# A helical minibinder against the Campylobacter ferric uptake regulation protein

The surface that this binder covers on the ferric uptake regulation protein of Campylobacter is built from the target's N-terminal helix, parts of other helices and the loops beside them. It mixes phenylalanine and leucine side chains with histidines, arginines and other polar groups.

Target sequence: MENFERFYQHLSSFMSEFNHKNSHLKENILSILYRSQTHLSAQDIQTEFSKIHAQNISLPTIYALLNFLDECRLCNTYDDGGIKKYELNLKAHHDHLICEKCGKVVEFHDEDIEQRQELICKEKNFEAVAHTMVLYGVCADCQKTNG

The binder is an 84-residue miniprotein that meets this surface mainly through its second and third helices.

Starting binder sequence: MSEREKQILKLIKELIKEIKKFRKRVKKGEASAKEQNEQLDLFLKLFFQLAMKAFKGGPELRKAVRELQHTYVALEQVVKAVNQ

A model of the two together, with the target as the first chain:
């Protein structure tokens, strides 16, 4: 069973307990959020939905789902230049490499780094809750140009 | 915190321990792909059941649910990595 299919199967049961009817519309919005490698605004979701499904969807419909997820603490919210953006809590976390020259973003996940972070928290008597790691550098393309 | 909330907290902490224990077995190659899929399904099911019981709970329950979320996602990533 794919991770999204498992996620949606159990989330939809949870949503039914709060009188949120399940629909292909909600499943499709959740799939966009789940598969995204970056946090998305409601407008980003609307645009991607129309692109994938060749169907228009209203912002109020998207916000109804996003507000429910936020109230249940099933998503993280961010303010990006006055625009609210969303990311599901129960999808895989990725850390970032960012090129200082061109702004290219490369996502990564390394299990050995995760284990070392846990060990450091333990050694310092910290209860680890979450982390965000960003590495800044220069990508291969920018290294070639010298300028 | 009520006795009901204390019991929910205890169940959340027990689930965290079981997920971490299973994650170690997966890292050691001691769990089949079938067992990995079954355990992911069971753990996610139990997560949503406990999250529903902890809905609008106090700060201790909210903190515990957040730790459970992170613990489950870490297991998912380990399973993905060993099956690449």
């Amino acid at each position: 069973m794919e991770n999204f299919e498992r996620f949606y199967q159990h989330l939809s049961s949870f949503m039914s307990e709060f009188n949120h009817k399940n629909s292909h519309l909600k499943e499709n919005i959740l799939s966009i959020l789940y598969r995204s490698q970056t946090h998305l605004s409601a407008q980003d979701i609307q645009t991607e939905f129309s692109k994938i499904h060749a169907q228009n969807i209203s912002l109020p419909t998207i916000y109804a789902l996003l507000n429910f997820l936020d109230e249940c603490r099933l998503c993280n919210t961010y303010d990006d230049g006055g625009i609210k953006k969303y990311e599901l809590n129960l999808k895989a976390h990725h850390d970032h490499l960012i090129c200082e020259k061109c702004g290219k973003v490369v996502e990564f996940h390394d299990e050995d780094i995760e284990q070392r972070q846990e060990l450091i928290c333990k050694e310092k008597n910290f209860e680890a809750v979450a982390h965000t790691m960003v590495l800044y550098g220069v990508c291969a393309d920018c290294q070639k140009t010298n300028g | 915190m009520s006795e009901r909330e204390k019991q929910i907290l205890k169940l959340i902490k027990e689930l965290i321990k079981e997920i971490k224990k299973f994650r170690k077995r997966v890292k050691k190659g001691e769990a089949s792909a079938k067992e990995q899929n079954e355990q992911l399904d069971l753990f996610l099911k139990l997560f949503f059941q406990l999250a529903m019981k902890a809905f609008k709970g106090g700060p201790e329950l909210r903190k515990a649910v957040r730790e459970l979320q992170h613990t489950y996602v870490a297991l998912e990533q380990v399973v993905k990595a060993v099956n690449q």

Every structure and every effect on binding described here comes from a computational prediction, and none has been measured. Each mutant is compared with its parent, the best design up to that point, and the starting design is the parent until a mutation is carried forward.

## D41S

Asp41, on binder helix 2, only grazes Met1, Arg6 and His10 of the target. Replacing it with serine is predicted to weaken binding greatly, and the mutant has no reliable placement on the target. Such light contacts do not explain so large a loss. One possibility is that the negative charge matters next to the target's positive Arg6.

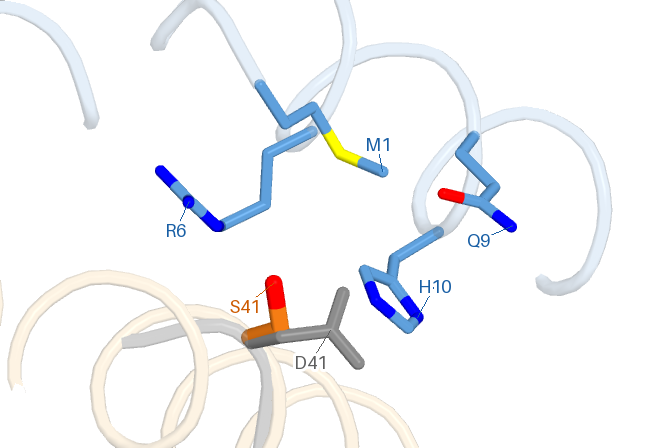
D41S laid onto the parent's pose, with the old side chain in gray, the new one in orange and target residues Met1, Arg6, Gln9 and His10 in blue. Only one of the repeated predictions is pictured each time, with dashes for its possible hydrogen bonds; the text counts only contacts that most of the models share.

## F47M

The binder's Phe47, also on helix 2, rests against Leu90 in a target loop. Methionine in its place is predicted to weaken binding, leaving the bound arrangement uncertain. Both side chains are hydrophobic, so the difference may lie in shape: a flexible chain cannot offer the leucine the broad, rigid face of a ring.

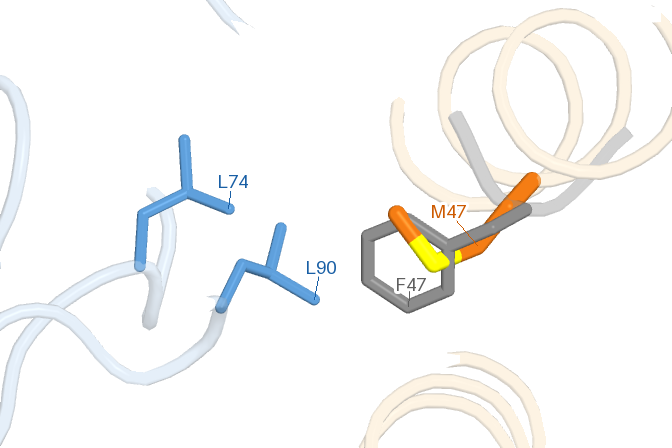
F47M beside target residues Leu74 and Leu90.

## D41Q

Glutamine, a longer and neutral side chain, replaces the binder's Asp41 at its faint contact with target Met1, Arg6 and His10. Predicted binding is much weaker, and no trustworthy complex emerges. As with serine, the ability to form hydrogen bonds does not seem enough to stand in for aspartate.

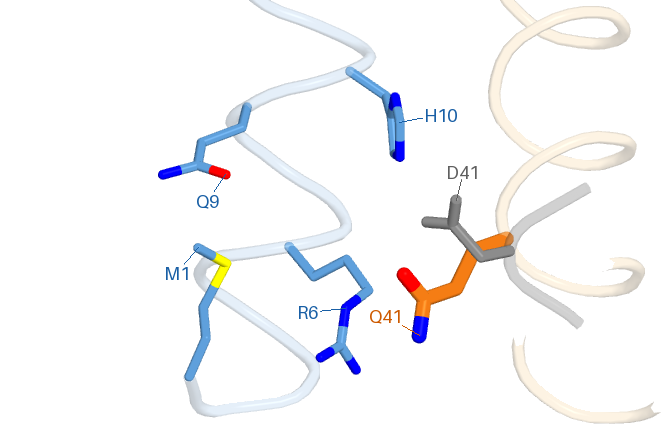
D41Q with Met1, Arg6, Gln9 and His10 of the target.

## E67Y

Glu67 of binder helix 3 lies near a like charge, the target's Glu127. Changing it to tyrosine is predicted to leave binding about the same, and the mutation is not kept. The ring lies against target Ala128 and Val129, while the binder's Phe48 gains a contact with target Phe7. Apparently neither the charge repulsion nor the new packing counts for much here.

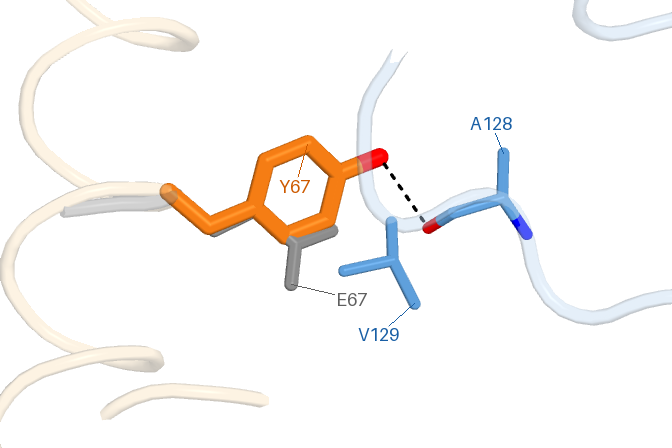
E67Y near target Ala128 and Val129, with the parent laid onto the mutant's pose.

## V73Q

On helix 3, the binder's Val73 nestles against the target loop residues Leu90, Lys91 and Ala92. A glutamine here is predicted to weaken binding sharply. The mutant cannot be positioned with confidence, but a likely reason is that a longer, polar side chain fits poorly where a compact hydrophobic one meets the loop.

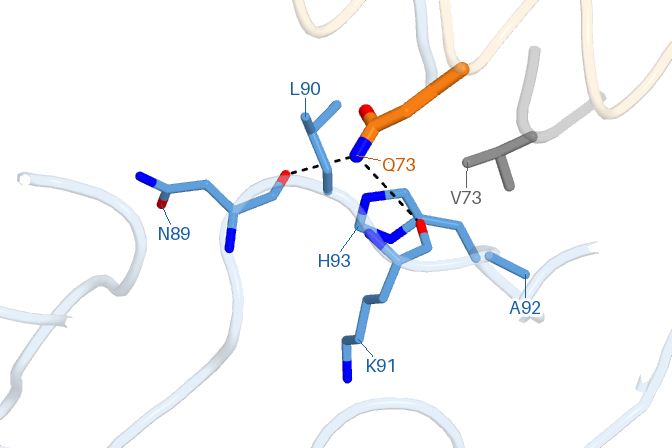
V73Q and the target loop from Asn89 to His93.

## L44F

Leu44 of binder helix 2, which leans on the target's Arg6 and His10, becomes phenylalanine. The mutation is predicted to weaken binding, and there is no dependable picture of the new contacts. The larger, stiffer ring may be hard to accommodate between the two helices.

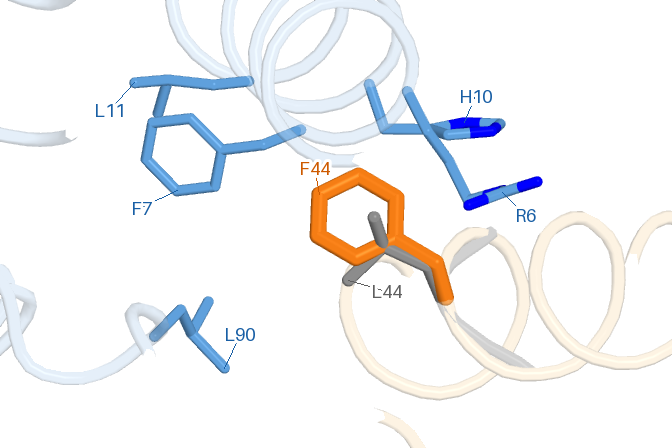
L44F laid onto the parent's pose, among target Arg6, Phe7, His10, Leu11 and Leu90.

## N37A

The binder's Asn37, on helix 2, forms a hydrogen bond with target Arg6. Trimming it to alanine is predicted to weaken binding. No convincing pose results, though the loss is consistent with a useful hydrogen bond that a methyl group cannot make.

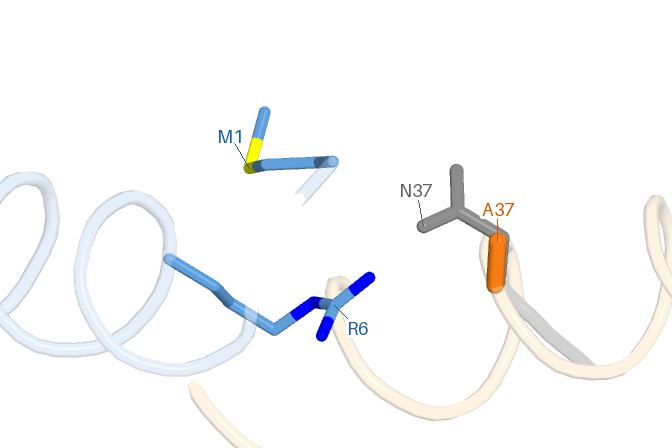
N37A superimposed on the parent's pose, next to target Met1 and Arg6.

## L40A

One turn further along helix 2, the binder's Leu40 packs against the same target Arg6. With alanine at this position, binding is predicted to weaken and the binder's placement becomes doubtful. Alanine is probably too short to reach the arginine's long side chain.

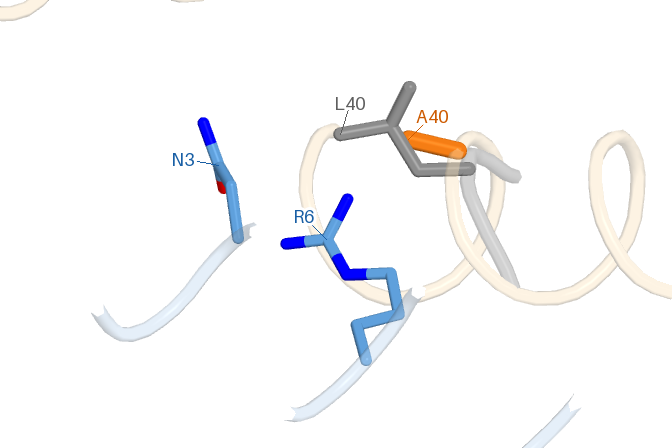
L40A with target residues Asn3 and Arg6.

## L40Q

Glutamine replaces the binder's Leu40 at its contact with target Arg6. Predicted binding is essentially unchanged, so the parent stays. Gln40 still lies against Arg6, and the binder's Phe48 picks up a contact with target Phe7. Taken with the alanine mutant, this suggests that reach matters more at position 40 than a purely hydrophobic character.

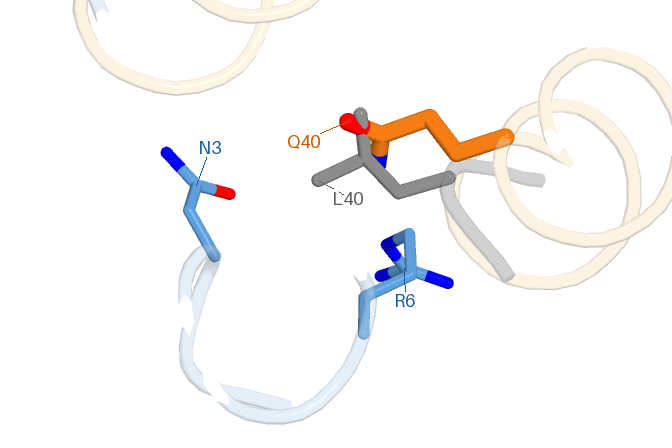
L40Q with target residues Asn3 and Arg6.

## F48N

Phe48 projects from binder helix 2 into a cluster of target side chains: His10, Leu11, Phe14, Leu74 and Leu90. Its mutation to asparagine is predicted to weaken binding severely, and the complex is no longer well defined. A small polar amide would presumably leave this largely hydrophobic site unfilled.

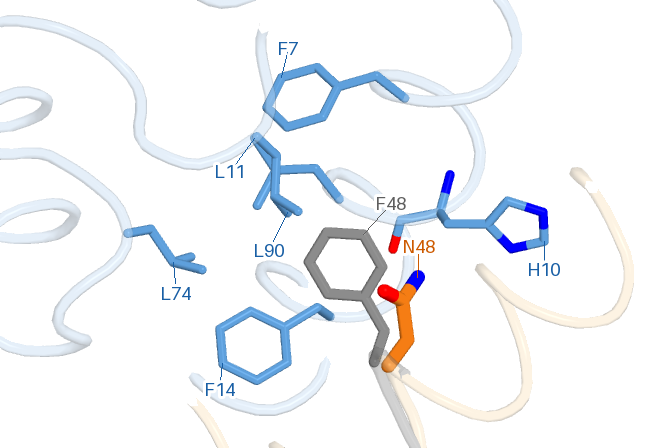
F48N laid onto the parent's pose, with target Phe7, His10, Leu11, Phe14, Leu74 and Leu90.

## K45Q

Lys45 of binder helix 2 lies along the target's His10. Exchanging it for glutamine is predicted to weaken binding. Without a reliable structure for the mutant the cause remains open: either the lysine's long hydrocarbon stem or its positive charge could be what is missed.

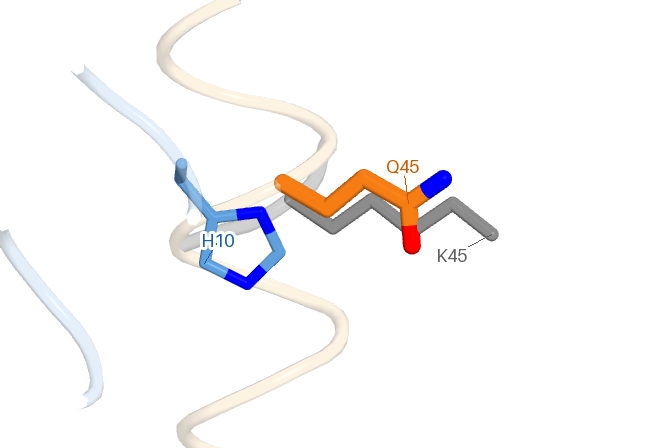
K45Q beside His10 of the target.

## Q77S

Gln77, on binder helix 3, touches the target's Ala92 and His109. Shortening it to serine makes no appreciable difference to predicted binding, and the parent is retained. Ser77 has no lasting contact with the target, which implies that the glutamine's contacts contribute little.

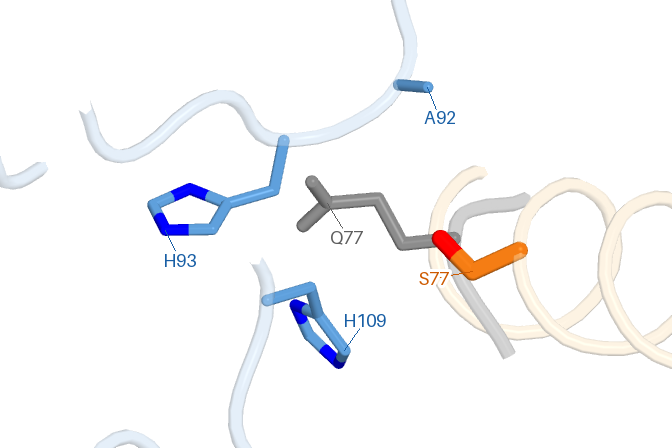
Q77S with target Ala92, His93 and His109.

## E76T

The neighboring binder residue, Glu76, sits against target Asn3. Threonine at this position is predicted to weaken binding greatly, and no credible pose is found. The Asn3 contact alone hardly accounts for this. The short, β-branched threonine gives up both reach and charge and is less suited to a helix, and any of these could contribute.

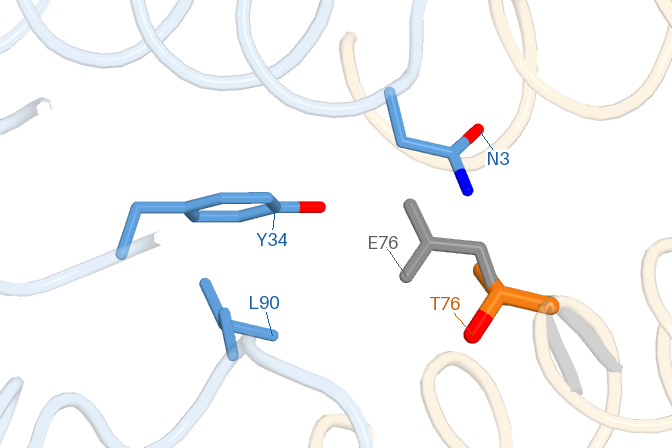
E76T superimposed on the parent's pose, with target Asn3, Tyr34 and Leu90.

## D41E

Glutamate keeps the charge of the binder's Asp41 and adds one methylene where that residue brushes target Met1, Arg6 and His10. The mutation is predicted to weaken binding by a wide margin, with no secure placement of the binder. Charge alone therefore cannot explain the preference at this position. Together, the serine, glutamine and glutamate mutants suggest a need for a carboxylate held at just the distance aspartate provides.

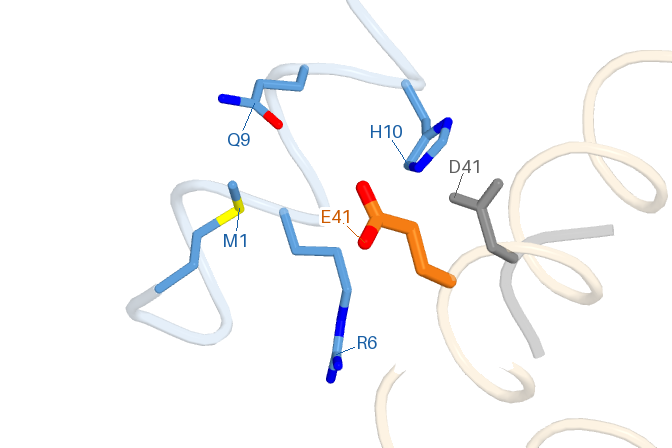
D41E with target Met1, Arg6, Gln9 and His10.

## F48M

Methionine takes the place of the binder's Phe48 among the target's His10, Leu11, Phe14, Leu74 and Leu90. Binding is predicted to be far weaker, and the new contacts cannot be assigned with confidence. Since both a polar and a hydrophobic substitute fare badly, the site appears to depend on the size and flat shape of the aromatic ring.

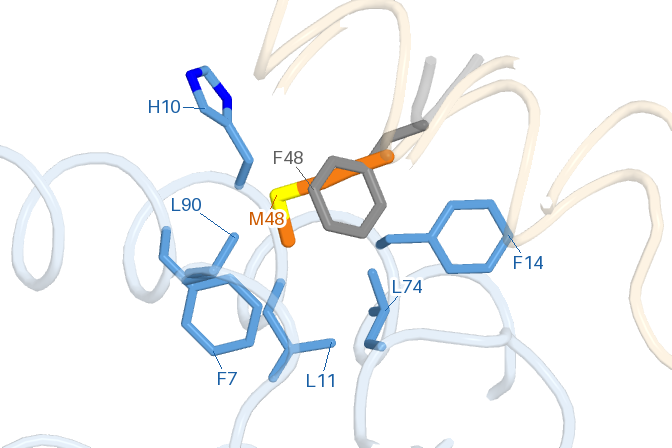
F48M among target Phe7, His10, Leu11, Phe14, Leu74 and Leu90.

## N37V

Asn37, the binder's hydrogen-bonding partner for target Arg6, is changed to valine, which is similar in size but nonpolar. This is predicted to weaken binding and leaves the pose unresolved. Neither valine nor alanine has a side chain that can accept a hydrogen bond, which points to the amide as the useful feature.

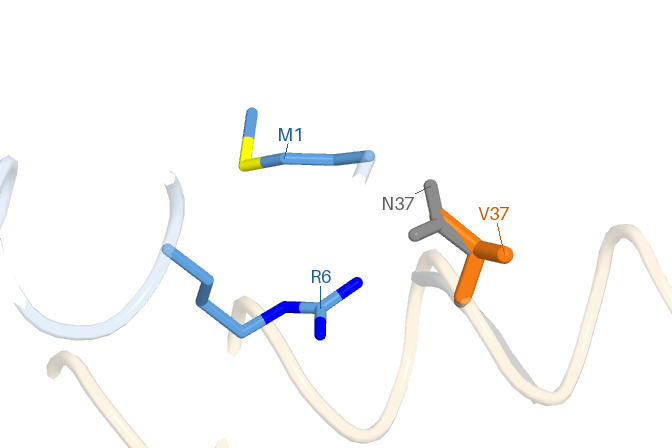
N37V laid onto the parent's pose, near target Met1 and Arg6.

## K80D

Lys80, near the end of binder helix 3, has no persistent contact with the target. Reversing its charge with aspartate is predicted to strengthen binding, and this mutant becomes the parent. Asp80 forms a hydrogen bond with target Asn3. A carboxylate is a good acceptor, and it probably helps tie this end of the binder to the start of the target's first helix.

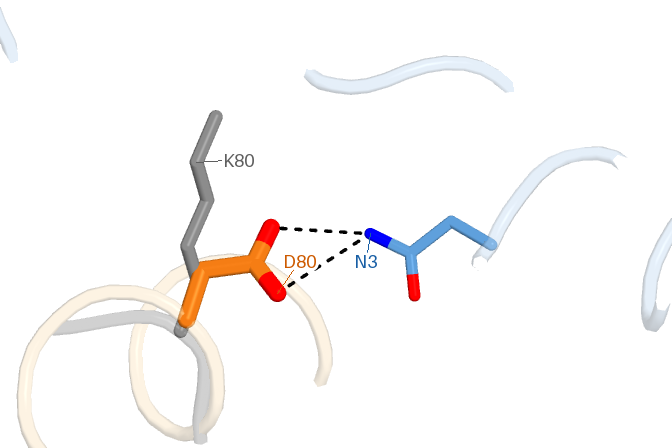
K80D beside Asn3 of the target.

## M52Y

In the parent carrying K80D, Met52 of binder helix 2 lies against the target's Phe14, Glu17 and Phe18. A tyrosine here is predicted to strengthen binding greatly, and it is carried forward with Asp80. Tyr52 touches the same residues, so new partners do not explain the gain. Its rigid ring may fit the target's phenylalanines more closely than the flexible methionine does.

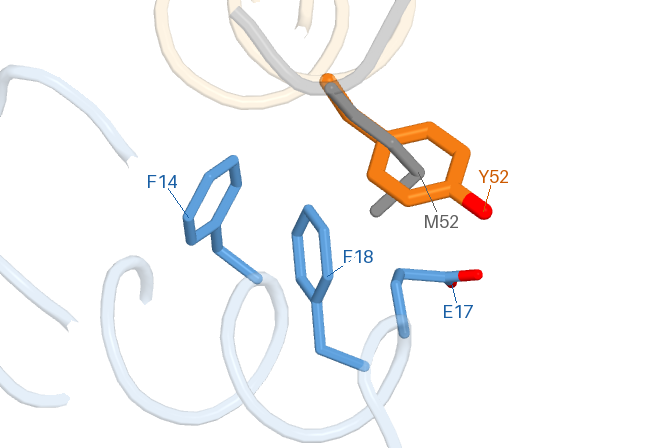
M52Y with target Phe14, Glu17 and Phe18.

## A51H

Ala51, on helix 2 of the parent carrying K80D and M52Y, makes only glancing contact with target Phe14. Mutation to histidine is predicted to strengthen binding, and the change is kept. His51 packs against the target's Phe14, Arg73 and Leu74 and forms a hydrogen bond to the backbone of Cys72. The imidazole seems to fill space that alanine leaves open while satisfying a polar backbone group.

Contacts also shift elsewhere and may share in the effect. The binder's Phe55 gains a backbone hydrogen bond to target Arg73, and its Val73 gains a contact with target Ala92. Binder Phe47 and Phe55 lose touch with target Leu74 and Glu71, respectively, and binder Arg66 loses a hydrogen bond to the backbone of target Val129.

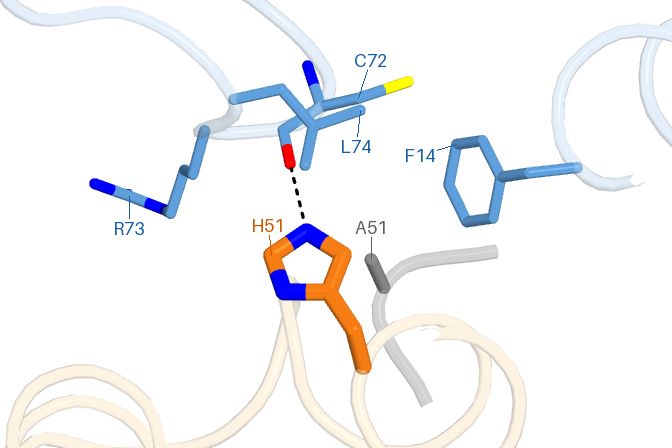
A51H with target Phe14, Cys72, Arg73 and Leu74.

## The design combining A51H, M52Y and K80D

The best design in the series carries these three mutations. It is predicted to bind far more strongly than the starting design, and its interface is modelled with confidence.

Final binder sequence: MSEREKQILKLIKELIKEIKKFRKRVKKGEASAKEQNEQLDLFLKLFFQLHYKAFKGGPELRKAVRELQHTYVALEQVVDAVNQ

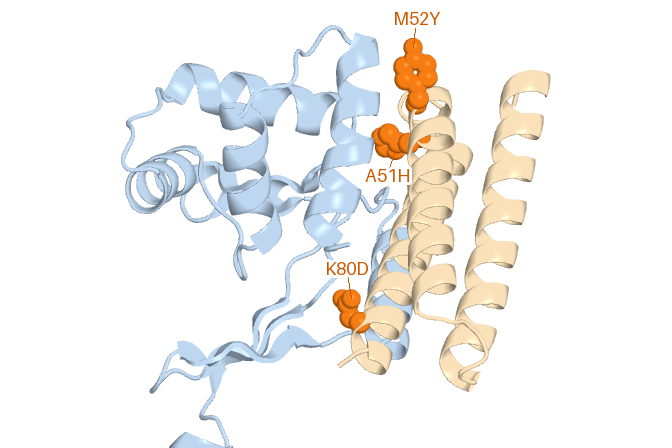
The whole final complex, with the target in pale blue, the binder in pale orange and the side chains that differ from the start as orange spheres.

## What this target wants from a binder

The predictions favor a group of rings on binder helix 2 that covers the target's hydrophobic patch around Leu11, Phe14, Phe18, Leu74 and Leu90. The binder's Phe48 is central, with Phe47 and Tyr52 beside it, and at each of these positions the aromatic residue is preferred to methionine. Histidine at binder position 51 extends the packing and adds a hydrogen bond to the target backbone. On helix 3, a compact hydrophobic residue, Val73, suits the target loop from Leu90 to Ala92.

Around the target's Asn3, Arg6 and His10, the predictions favor precisely placed polar groups. In the final model, the binder's Asn37 hydrogen-bonds to Arg6, its Asp41 to His10 and its Asp80 to Asn3, while its Glu76 forms a salt bridge with Arg6. Binder Leu44 and Lys45 pack alongside them, and position 40 accepts leucine or glutamine, both long enough to reach the arginine.

The changes to avoid, by these predictions, are removing the rings at binder positions 47 and 48, putting a nonpolar residue at 37, shortening 40 or 76, enlarging 44, and placing glutamine at 45 or 73. Asp41 is best left alone, since even glutamate is a poor substitute. Positions 67 and 77 appear more forgiving, though only one alternative is tested at each.